Researcher: The target is a BppU N-terminal domain-containing protein from the Patescibacteria group.

Target sequence: MSDIRVFKERANILDIDMGIDVSADTITSQIRSKPDVSGALIATWVVTKPNGGSDGLIRLTISAAVASNIEATGGYMDVKRVSAGEPYPGWDRPLEVEIIGVVTE

Starting minibinder: QKILKRIILLRFRLKDGSRYLLVIIEFEDPDGSTSRTHIFNASRPDESEEEMKKRFERFLKYVEENQ

The predicted pose of the binder on its target:
């Protein structure tokens, strides 16, 4: 069972409550073919902080246009947080991503 | 009003023995144009159960306001 679904031809938004103040942090997120950096890059989430990050809210976005160009059917993702130059673990394991397309043209 | 698609609870253990709980709530906009998923981390160091409940209530309010 997939943890996250990304739909081709739709906008995809993940709103994540990090549970801590991340206003000063650099946050990045990728989807790869393997559950590690040796996997091929499938997509990069656009990361924003809707309220500046002090409330812990971050938003990950893949637009419909970008999603429609994804060729993979599945992958793995995590969220990387760097605070004061130090990386911190996000989740204990990557989340499994299913990429869902349309069949009829 | 968004359409609820899935709720997933993920529990896992870090190498130092601590645990995370993630709550994942996936919605679809009524016109099918957008998939919107909300993720809450229920486990933080040095957070009491009372503090976590307040944070979860704010999270749910945010989810409701972003329907």
């Amino acid at each position: 069972m997939s943890d996250i679904r990304v739909f081709k031809e739709r906008a995809n938004i993940l709103d994540i409550d990090m549970g801590i103040d991340v206003s000063a942090d650099t946050i990045t997120s990728q989807i790869r073919s393997k559950p590690d950096v040796s996997g091929a890059l499938i997509a990069t989430w656009v990361v924003t902080k809707p309220n500046g990050g002090s409330d812990g809210l971050i938003r990950l976005t893949i637009s419909a246009a970008v999603a429609s160009n994804i060729e993979a059917t599945g992958g793995y993702m995590d969220v990387k947080r760097v605070s004061a130059g130090e990386p911190y673990p996000g989740w204990d394991r990557p989340l499994e991503v299913e990429i869902i397309g349309v069949v009829t043209e | 009003q968004k359409i609820l698609k899935r709720i997933i609870l993920l529990r896992f253990r870090l190498k130092d023995g601590s645990r995370y709980l993630l709550v994942i709530i996936e919605f679809e906009d009524p016109d099918g144009s957008t998939s919107r998923t909300h993720i809450f981390n229920a486990s933080r160091p040095d957070e009491s159960e009372e503090e976590m409940k307040k944070r979860f209530e704010r999270f749910l309010k945010y989810v409701e306001e972003n329907q």

Modeller: Every structure and binding outcome here comes from computational prediction, not measurement.

Researcher: The first substitution is N66G, in the binder's helix, where the asparagine grazes target R59. Would you expect it to destabilise the complex?

Modeller: No, predicted stability stays about the same. Glycine makes no lasting target contact, and the asparagine's was probably too marginal to matter. The starting design remains the incumbent, our best so far.

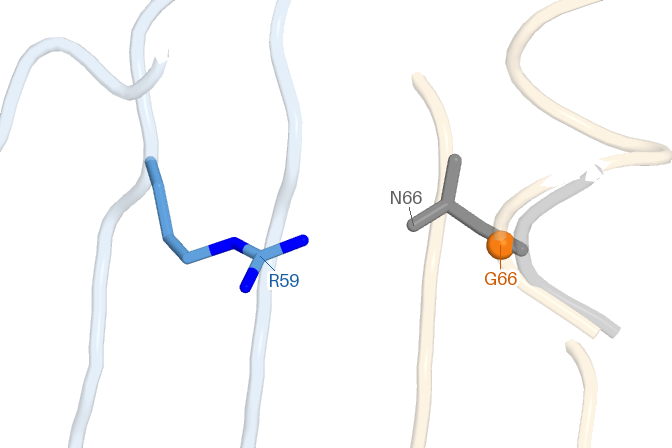
N66G beside target R59, with the old side chain gray, the new one orange and target residues blue. The close-ups each come from a single predicted structure, whose polar contacts are dashed; the text follows the consensus of the predictions, so the two can differ.

Researcher: Now K5W, S33Q and T37N together. Binder K5 brushes target R5, and S33 pairs its backbone with target A11. T37, in the binder's third strand, pairs with target I13 and D15 and rests against target L14. In what direction, if any, would binding move?

Modeller: Sharply downward in the prediction, with no reliable docked arrangement, so the incumbent stays. Asparagine suits a strand less well than threonine and might disturb the pairing, but no single substitution can be blamed.

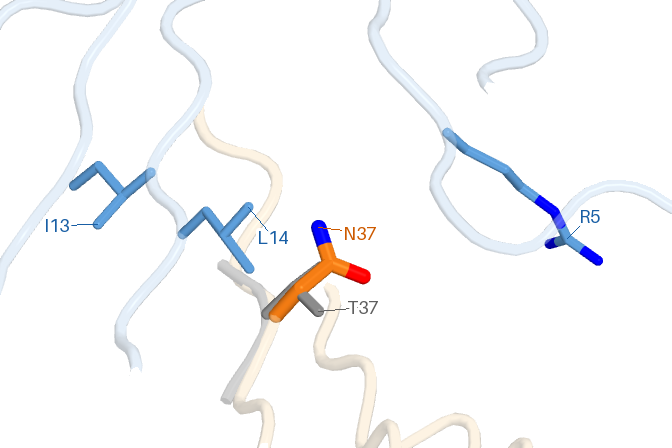
T37N with target R5, I13 and L14.

Researcher: Binder R6, in the first strand, hydrogen-bonds to target S2 and the backbones of S2 and D3, and lies against target R5 despite their like charges. Is binding gained or reduced with R6F?

Modeller: Greatly reduced, by prediction, and the binder's placement becomes uncertain. Phenylalanine cannot donate those hydrogen bonds, which suggests that holding the target's N-terminus is worth more than relieving the repulsion.

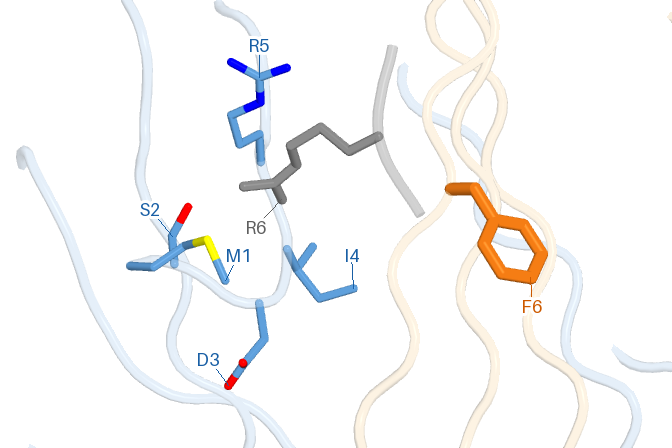
R6F, laid onto the earlier design's pose, with target residues M1 through R5.

Researcher: Binder R44 sits in a loop against target G19 and I20. Classify R44A as affinity-enhancing, affinity-reducing or neutral.

Modeller: Affinity-enhancing in the model, so it becomes the incumbent. Alanine keeps the G19 contact, while binder P45 now meets target I20, N41 meets target M18, and I39 meets target L14. Removing a long, charged side chain may let the loop settle against this nonpolar stretch.

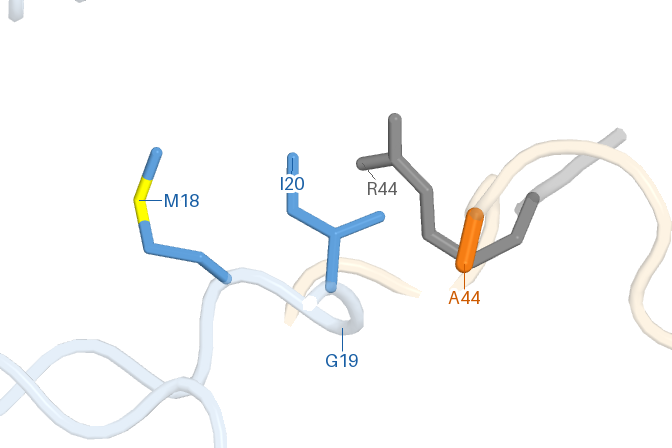
R44A with target M18, G19 and I20.

Researcher: With A44 in place, consider K15I. This binder loop lysine has no persistent target contact. Would the complex be destabilised?

Modeller: No, computed stability is similar, and the incumbent holds. Isoleucine finds no partner either, which probably explains the indifference. Binder Y20 loses contact with target W91 at no evident cost.

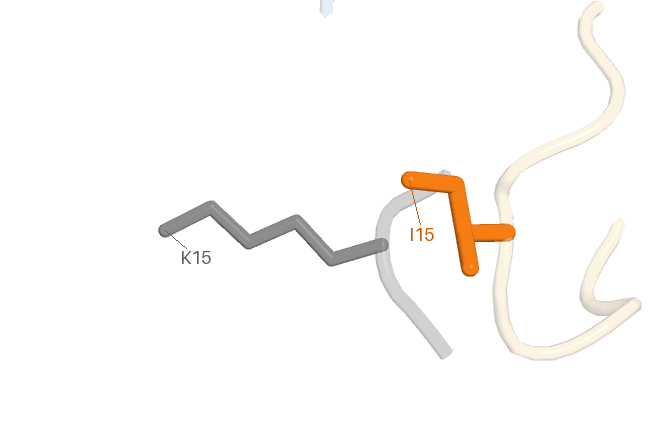
K15I, with the old binder laid onto the new pose and no target residue near enough to draw.

Researcher: Binder E26, in the second strand, forms a salt bridge with target R5. Which way, if any, does E26R move binding?

Modeller: Steeply downward, the model says. The new arginine hydrogen-bonds to the target's D3 backbone but sits close to the positive R5. The binder shifts, and its R6 loses the backbone bonds to target S2 and D3. Turning attraction into repulsion likely outweighs the contacts picked up in the new pose.

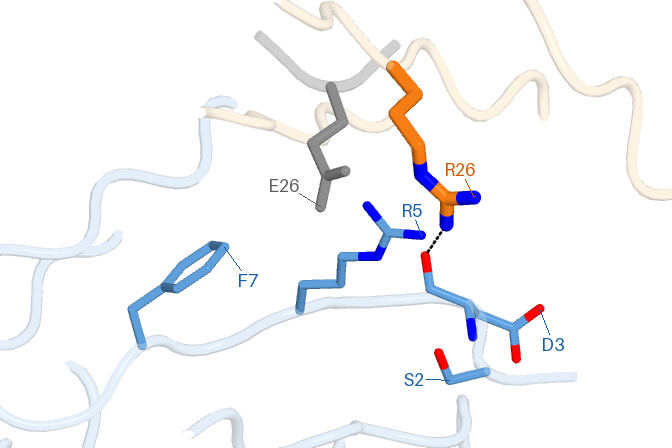
E26R with target S2, D3, R5 and F7.

Researcher: Binder E28 lies along target R10 and forms a salt bridge with it. Is binding gained or reduced with E28D?

Modeller: Neither; it's predicted to be about unchanged, so we keep glutamate. Aspartate gives up the packing but retains the salt bridge, suggesting that charge matters more than length here.

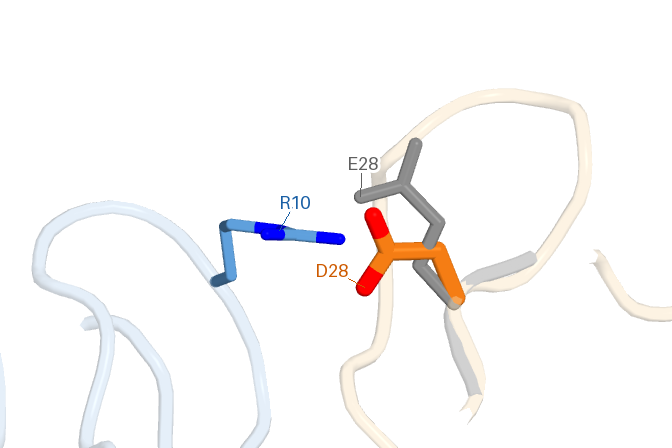
E28D with target R10.

Researcher: Take R6E, T34F and F59M. Binder R6 holds target S2 and D3, T34 leans on target A11 and I13, and F59 only skims target D17. How would you classify this variant?

Modeller: Strongly affinity-reducing in the prediction, with no dependable binding mode. Glutamate cannot replace arginine's hydrogen-bond donors, and it brings negative charge near target D3. That would fit the R6F result, though the other substitutions may contribute.

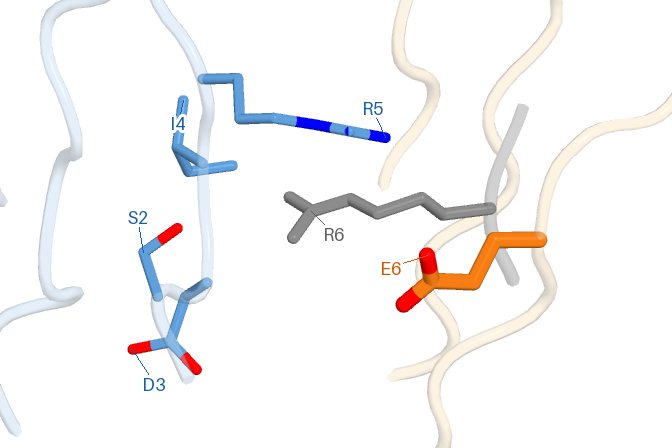
R6E with target S2, D3, I4 and R5.

Researcher: Next are E28K, F59L and Y62N. Binder E28 pairs with target R10, and F59 lies at the edge of target D17. Y62, on the helix, hydrogen-bonds to target D15 and R59 and contacts D15 and L57. Would you expect destabilisation?

Modeller: Yes, the complex is likely much less stable, and the model cannot place the binder with confidence. Lysine would repel target R10, and asparagine lacks tyrosine's ring and reach. Either could hurt, but this variant cannot separate them from each other or from F59L.

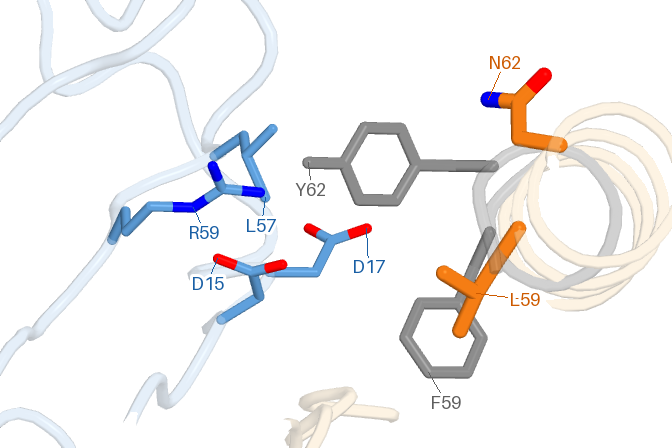
Y62N and F59L with target D15, D17, L57 and R59.

Researcher: Y62F alone removes the hydroxyl from that tyrosine, which bonds to target D15 and R59 and touches L57. Does binding move?

Modeller: It stays roughly put in the prediction, and the incumbent keeps tyrosine. Phenylalanine loses the hydrogen bonds but still rests on target L57. The hydroxyl seems dispensable, so the ring may be the useful part.

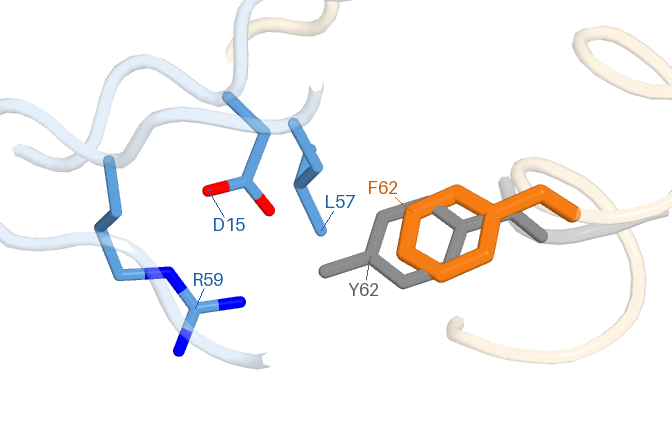
Y62F with target D15, L57 and R59.

Researcher: Consider R6K, S33F and S35D. Binder R6 grips the target's N-terminus, and S33 pairs with target A11. S35 sits against target F7 and makes backbone bonds to A11 and I13. Is binding gained or reduced?

Modeller: Predicted binding is heavily reduced, and the binder moves. Neither K6 nor F33 keeps a steady hold, while D35 trades the strand pairing for a salt bridge with target R5. Lysine may be a poor stand-in for arginine's broad hydrogen-bonding group, or aspartate may pull the strand out of place; their shares are unknown.

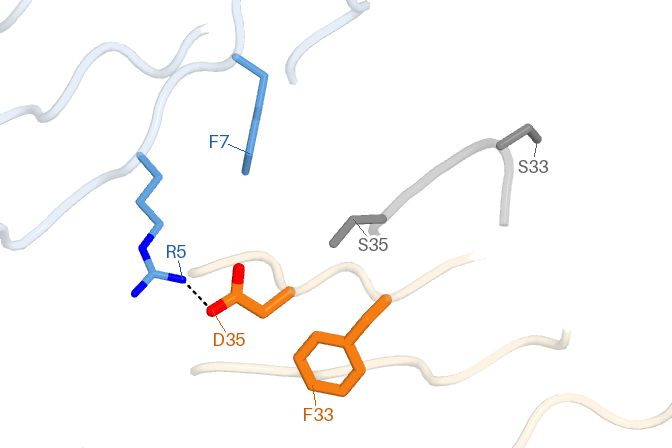
S35D and S33F, with the old binder laid onto the new pose, near target R5 and F7.

Researcher: Binder S33 meets target A11 through its backbone. Is S33M alone enhancing, reducing or neutral?

Modeller: Neutral, as modelled, so serine stays. Methionine keeps the same backbone bond, which needs no particular side chain. That hints that the losses accompanying S33Q and S33F came from their companion substitutions, without proving it.

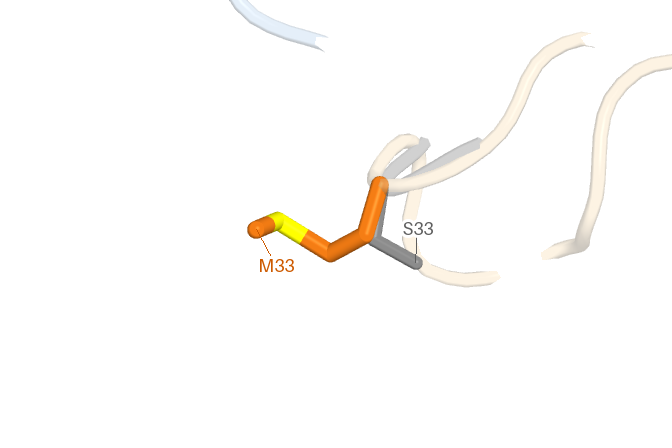
S33M, with no target residue near enough to draw.

Researcher: Now I8W, L10A and P45E. Binder I8 and L10 both contact target D3, and P45 contacts target I20. Would these destabilise the complex?

Modeller: No, stability likely stays about level, and the incumbent stands. Tryptophan reaches target M1 and hydrogen-bonds to D3, alanine only grazes target D3 and R93, and glutamate lets go of I20. Gains may offset losses, or these positions may simply be tolerant.

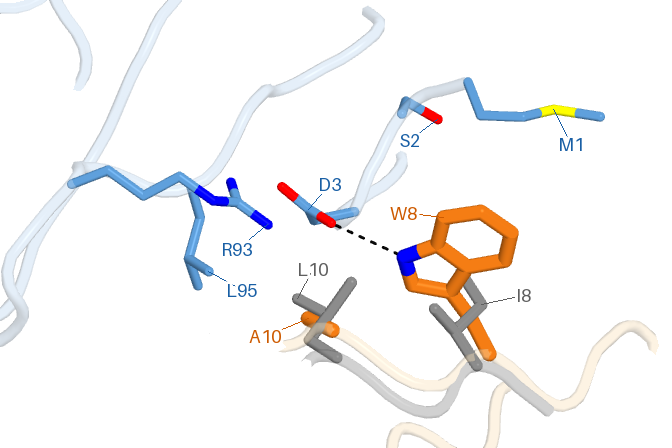
I8W and L10A with target M1, D3, R93 and L95.

Researcher: Binder R36, in the third strand, lies on target I13 and close to the positive target R59. In what direction, if any, does R36H move binding?

Modeller: Upward, by prediction, making this the new incumbent. Histidine keeps the I13 contact and both touches and hydrogen-bonds to target D15. Being mostly uncharged, it probably also relieves repulsion from R59. Elsewhere, binder L14 gains target D92, while the contacts of binder I39 with target L14 and binder N41 with target M18 lapse.

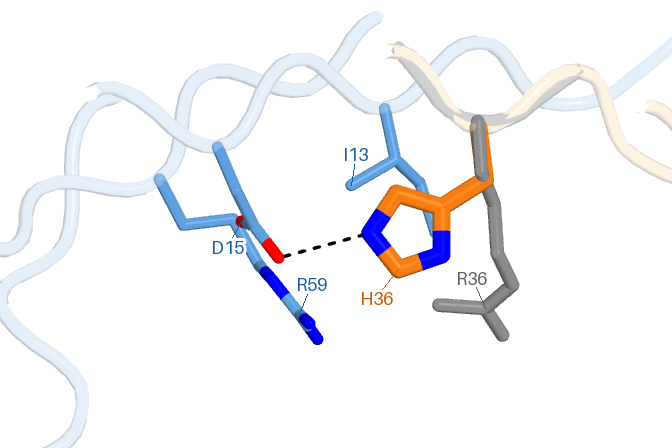
R36H with target I13, D15 and R59.

Researcher: On top of A44 and H36 come L10I, L14Y and Y20F. These binder residues touch target D3, D92 and W91, respectively. Is binding gained or reduced?

Modeller: Neither; the computed result is much the same, and none is carried forward. Each replacement keeps its predecessor's partner, so these contacts probably need nonpolar bulk more than an exact shape.

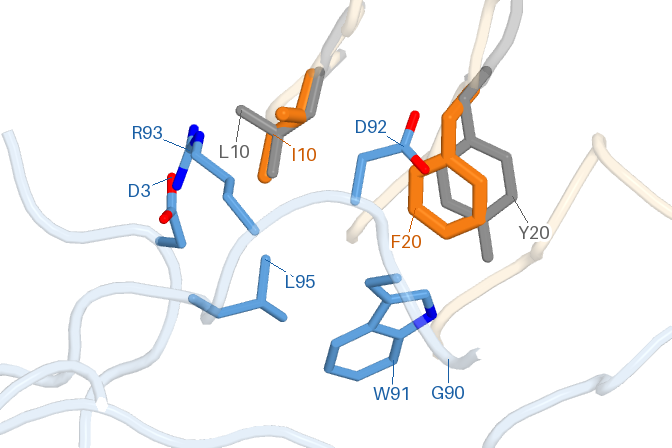
L10I and Y20F with target D3, W91, D92 and R93.

Researcher: Binder N41, in the third strand, pairs its backbone with target D17. How would you classify N41Q?

Modeller: Predicted neutral, so the incumbent is unchanged. The longer glutamine keeps the pairing and hydrogen-bonds to target W91. Binder F12 gains target W91 and L95, and binder R13 pairs with target D92 as binder L14 leaves it. The contacts don't explain why this brings no clear benefit.

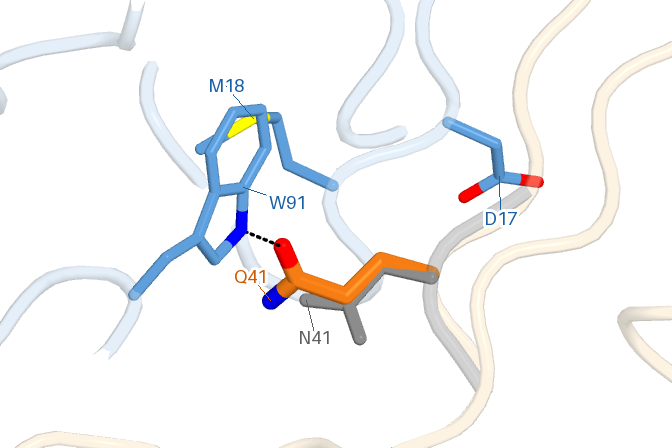
N41Q with target D17, M18 and W91.

Researcher: Binder S35 rests on target F7 and pairs with target A11 and I13. Would you expect S35N to destabilise the complex?

Modeller: No, modelled stability hardly changes, and serine stays. Asparagine preserves all those contacts. A small neutral side chain seems to fit here, whereas the variant carrying charged aspartate, among other substitutions, lost the pairing.

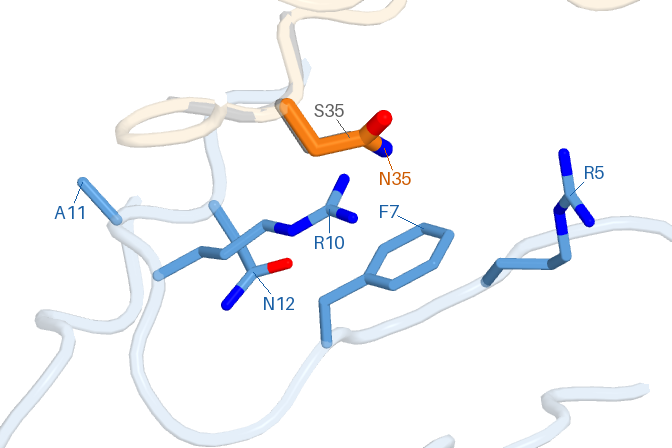
S35N with target F7, R10, A11 and N12.

Researcher: Binder I8 sits against target D3. Which way, if any, does I8L move binding?

Modeller: Neither way in the prediction, so isoleucine remains. Leucine makes the same contact. Since the variant with tryptophan here was also neutral, this position appears undemanding about shape.

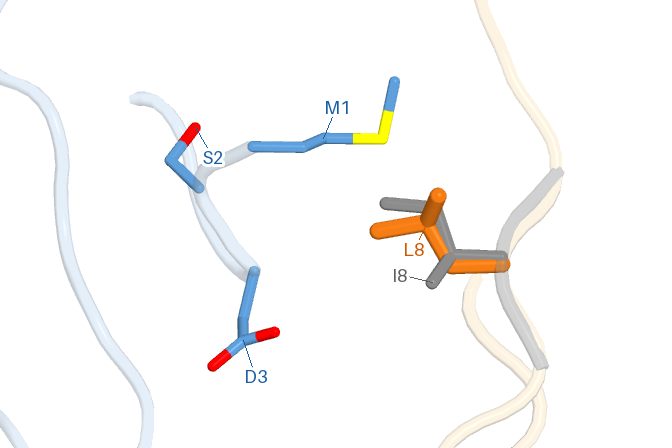
I8L with target M1, S2 and D3.

Researcher: Take K2G, H38F and N41Q together. Binder K2 has no regular target partner, H38 just reaches target D15, and N41 pairs with target D17. Is binding gained or reduced?

Modeller: Gained, according to the prediction, and this becomes the incumbent. G2 stays clear of the target, F38 settles against target D15, and Q41 again adds a hydrogen bond to target W91, which binder F12 also contacts. N41Q alone was neutral, so the gain probably needs at least one of the others. Phenylalanine's fuller contact is a plausible contributor, but it is never tested alone.

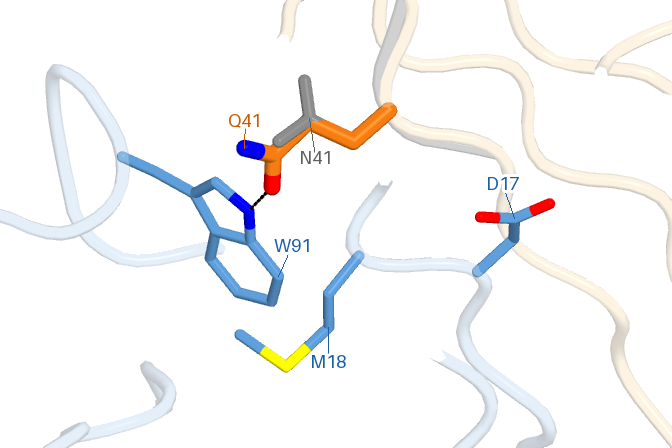
N41Q with target D17, M18 and W91.

Researcher: Which design is best overall?

Modeller: That one, carrying K2G, R36H, H38F, N41Q and R44A. It is predicted to bind far better than the starting design, with a confidently modelled interface.

Final sequence: QGILKRIILLRFRLKDGSRYLLVIIEFEDPDGSTSHTFIFQASAPDESEEEMKKRFERFLKYVEENQ

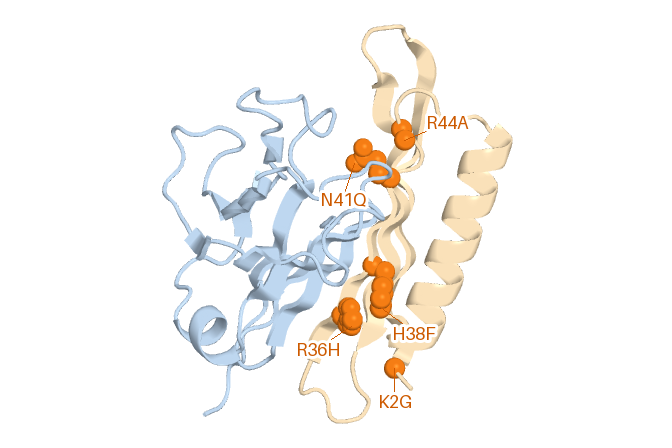
The whole final complex, with the target pale blue, the binder pale orange and side chains that differ from the start as orange spheres.

Researcher: What does this target want from a binder?

Modeller: The predictions favor a binder strand that extends the target's sheet, with binder residues 33, 35, 37, 39 and 41 pairing along the target's backbone from A11 to D17. Some side-chain variation is tolerated there, such as methionine at 33 or asparagine at 35.

They also favor arginine at binder position 6, bonded to target S2 and D3, and acidic residues at 26 and 28, facing target R5 and R10. Every variant replacing R6 fares much worse, though only R6F isolates the effect.

Near target D15, the preferred binder residues are histidine at 36, phenylalanine at 38 on less direct evidence, and an aromatic ring at 62 against target L57. Alanine suits position 44 beside target G19. Binder F12 and L22 cover target W91 and L95, and R55 forms a salt bridge with target D17, although none is varied here.

The predictions argue against positive charge at binder positions 26 and 36, near the target's arginines, and probably at 28. Asparagine at 37 and aspartate at 35 call for caution, as each appears only in a combination with much weaker predicted binding.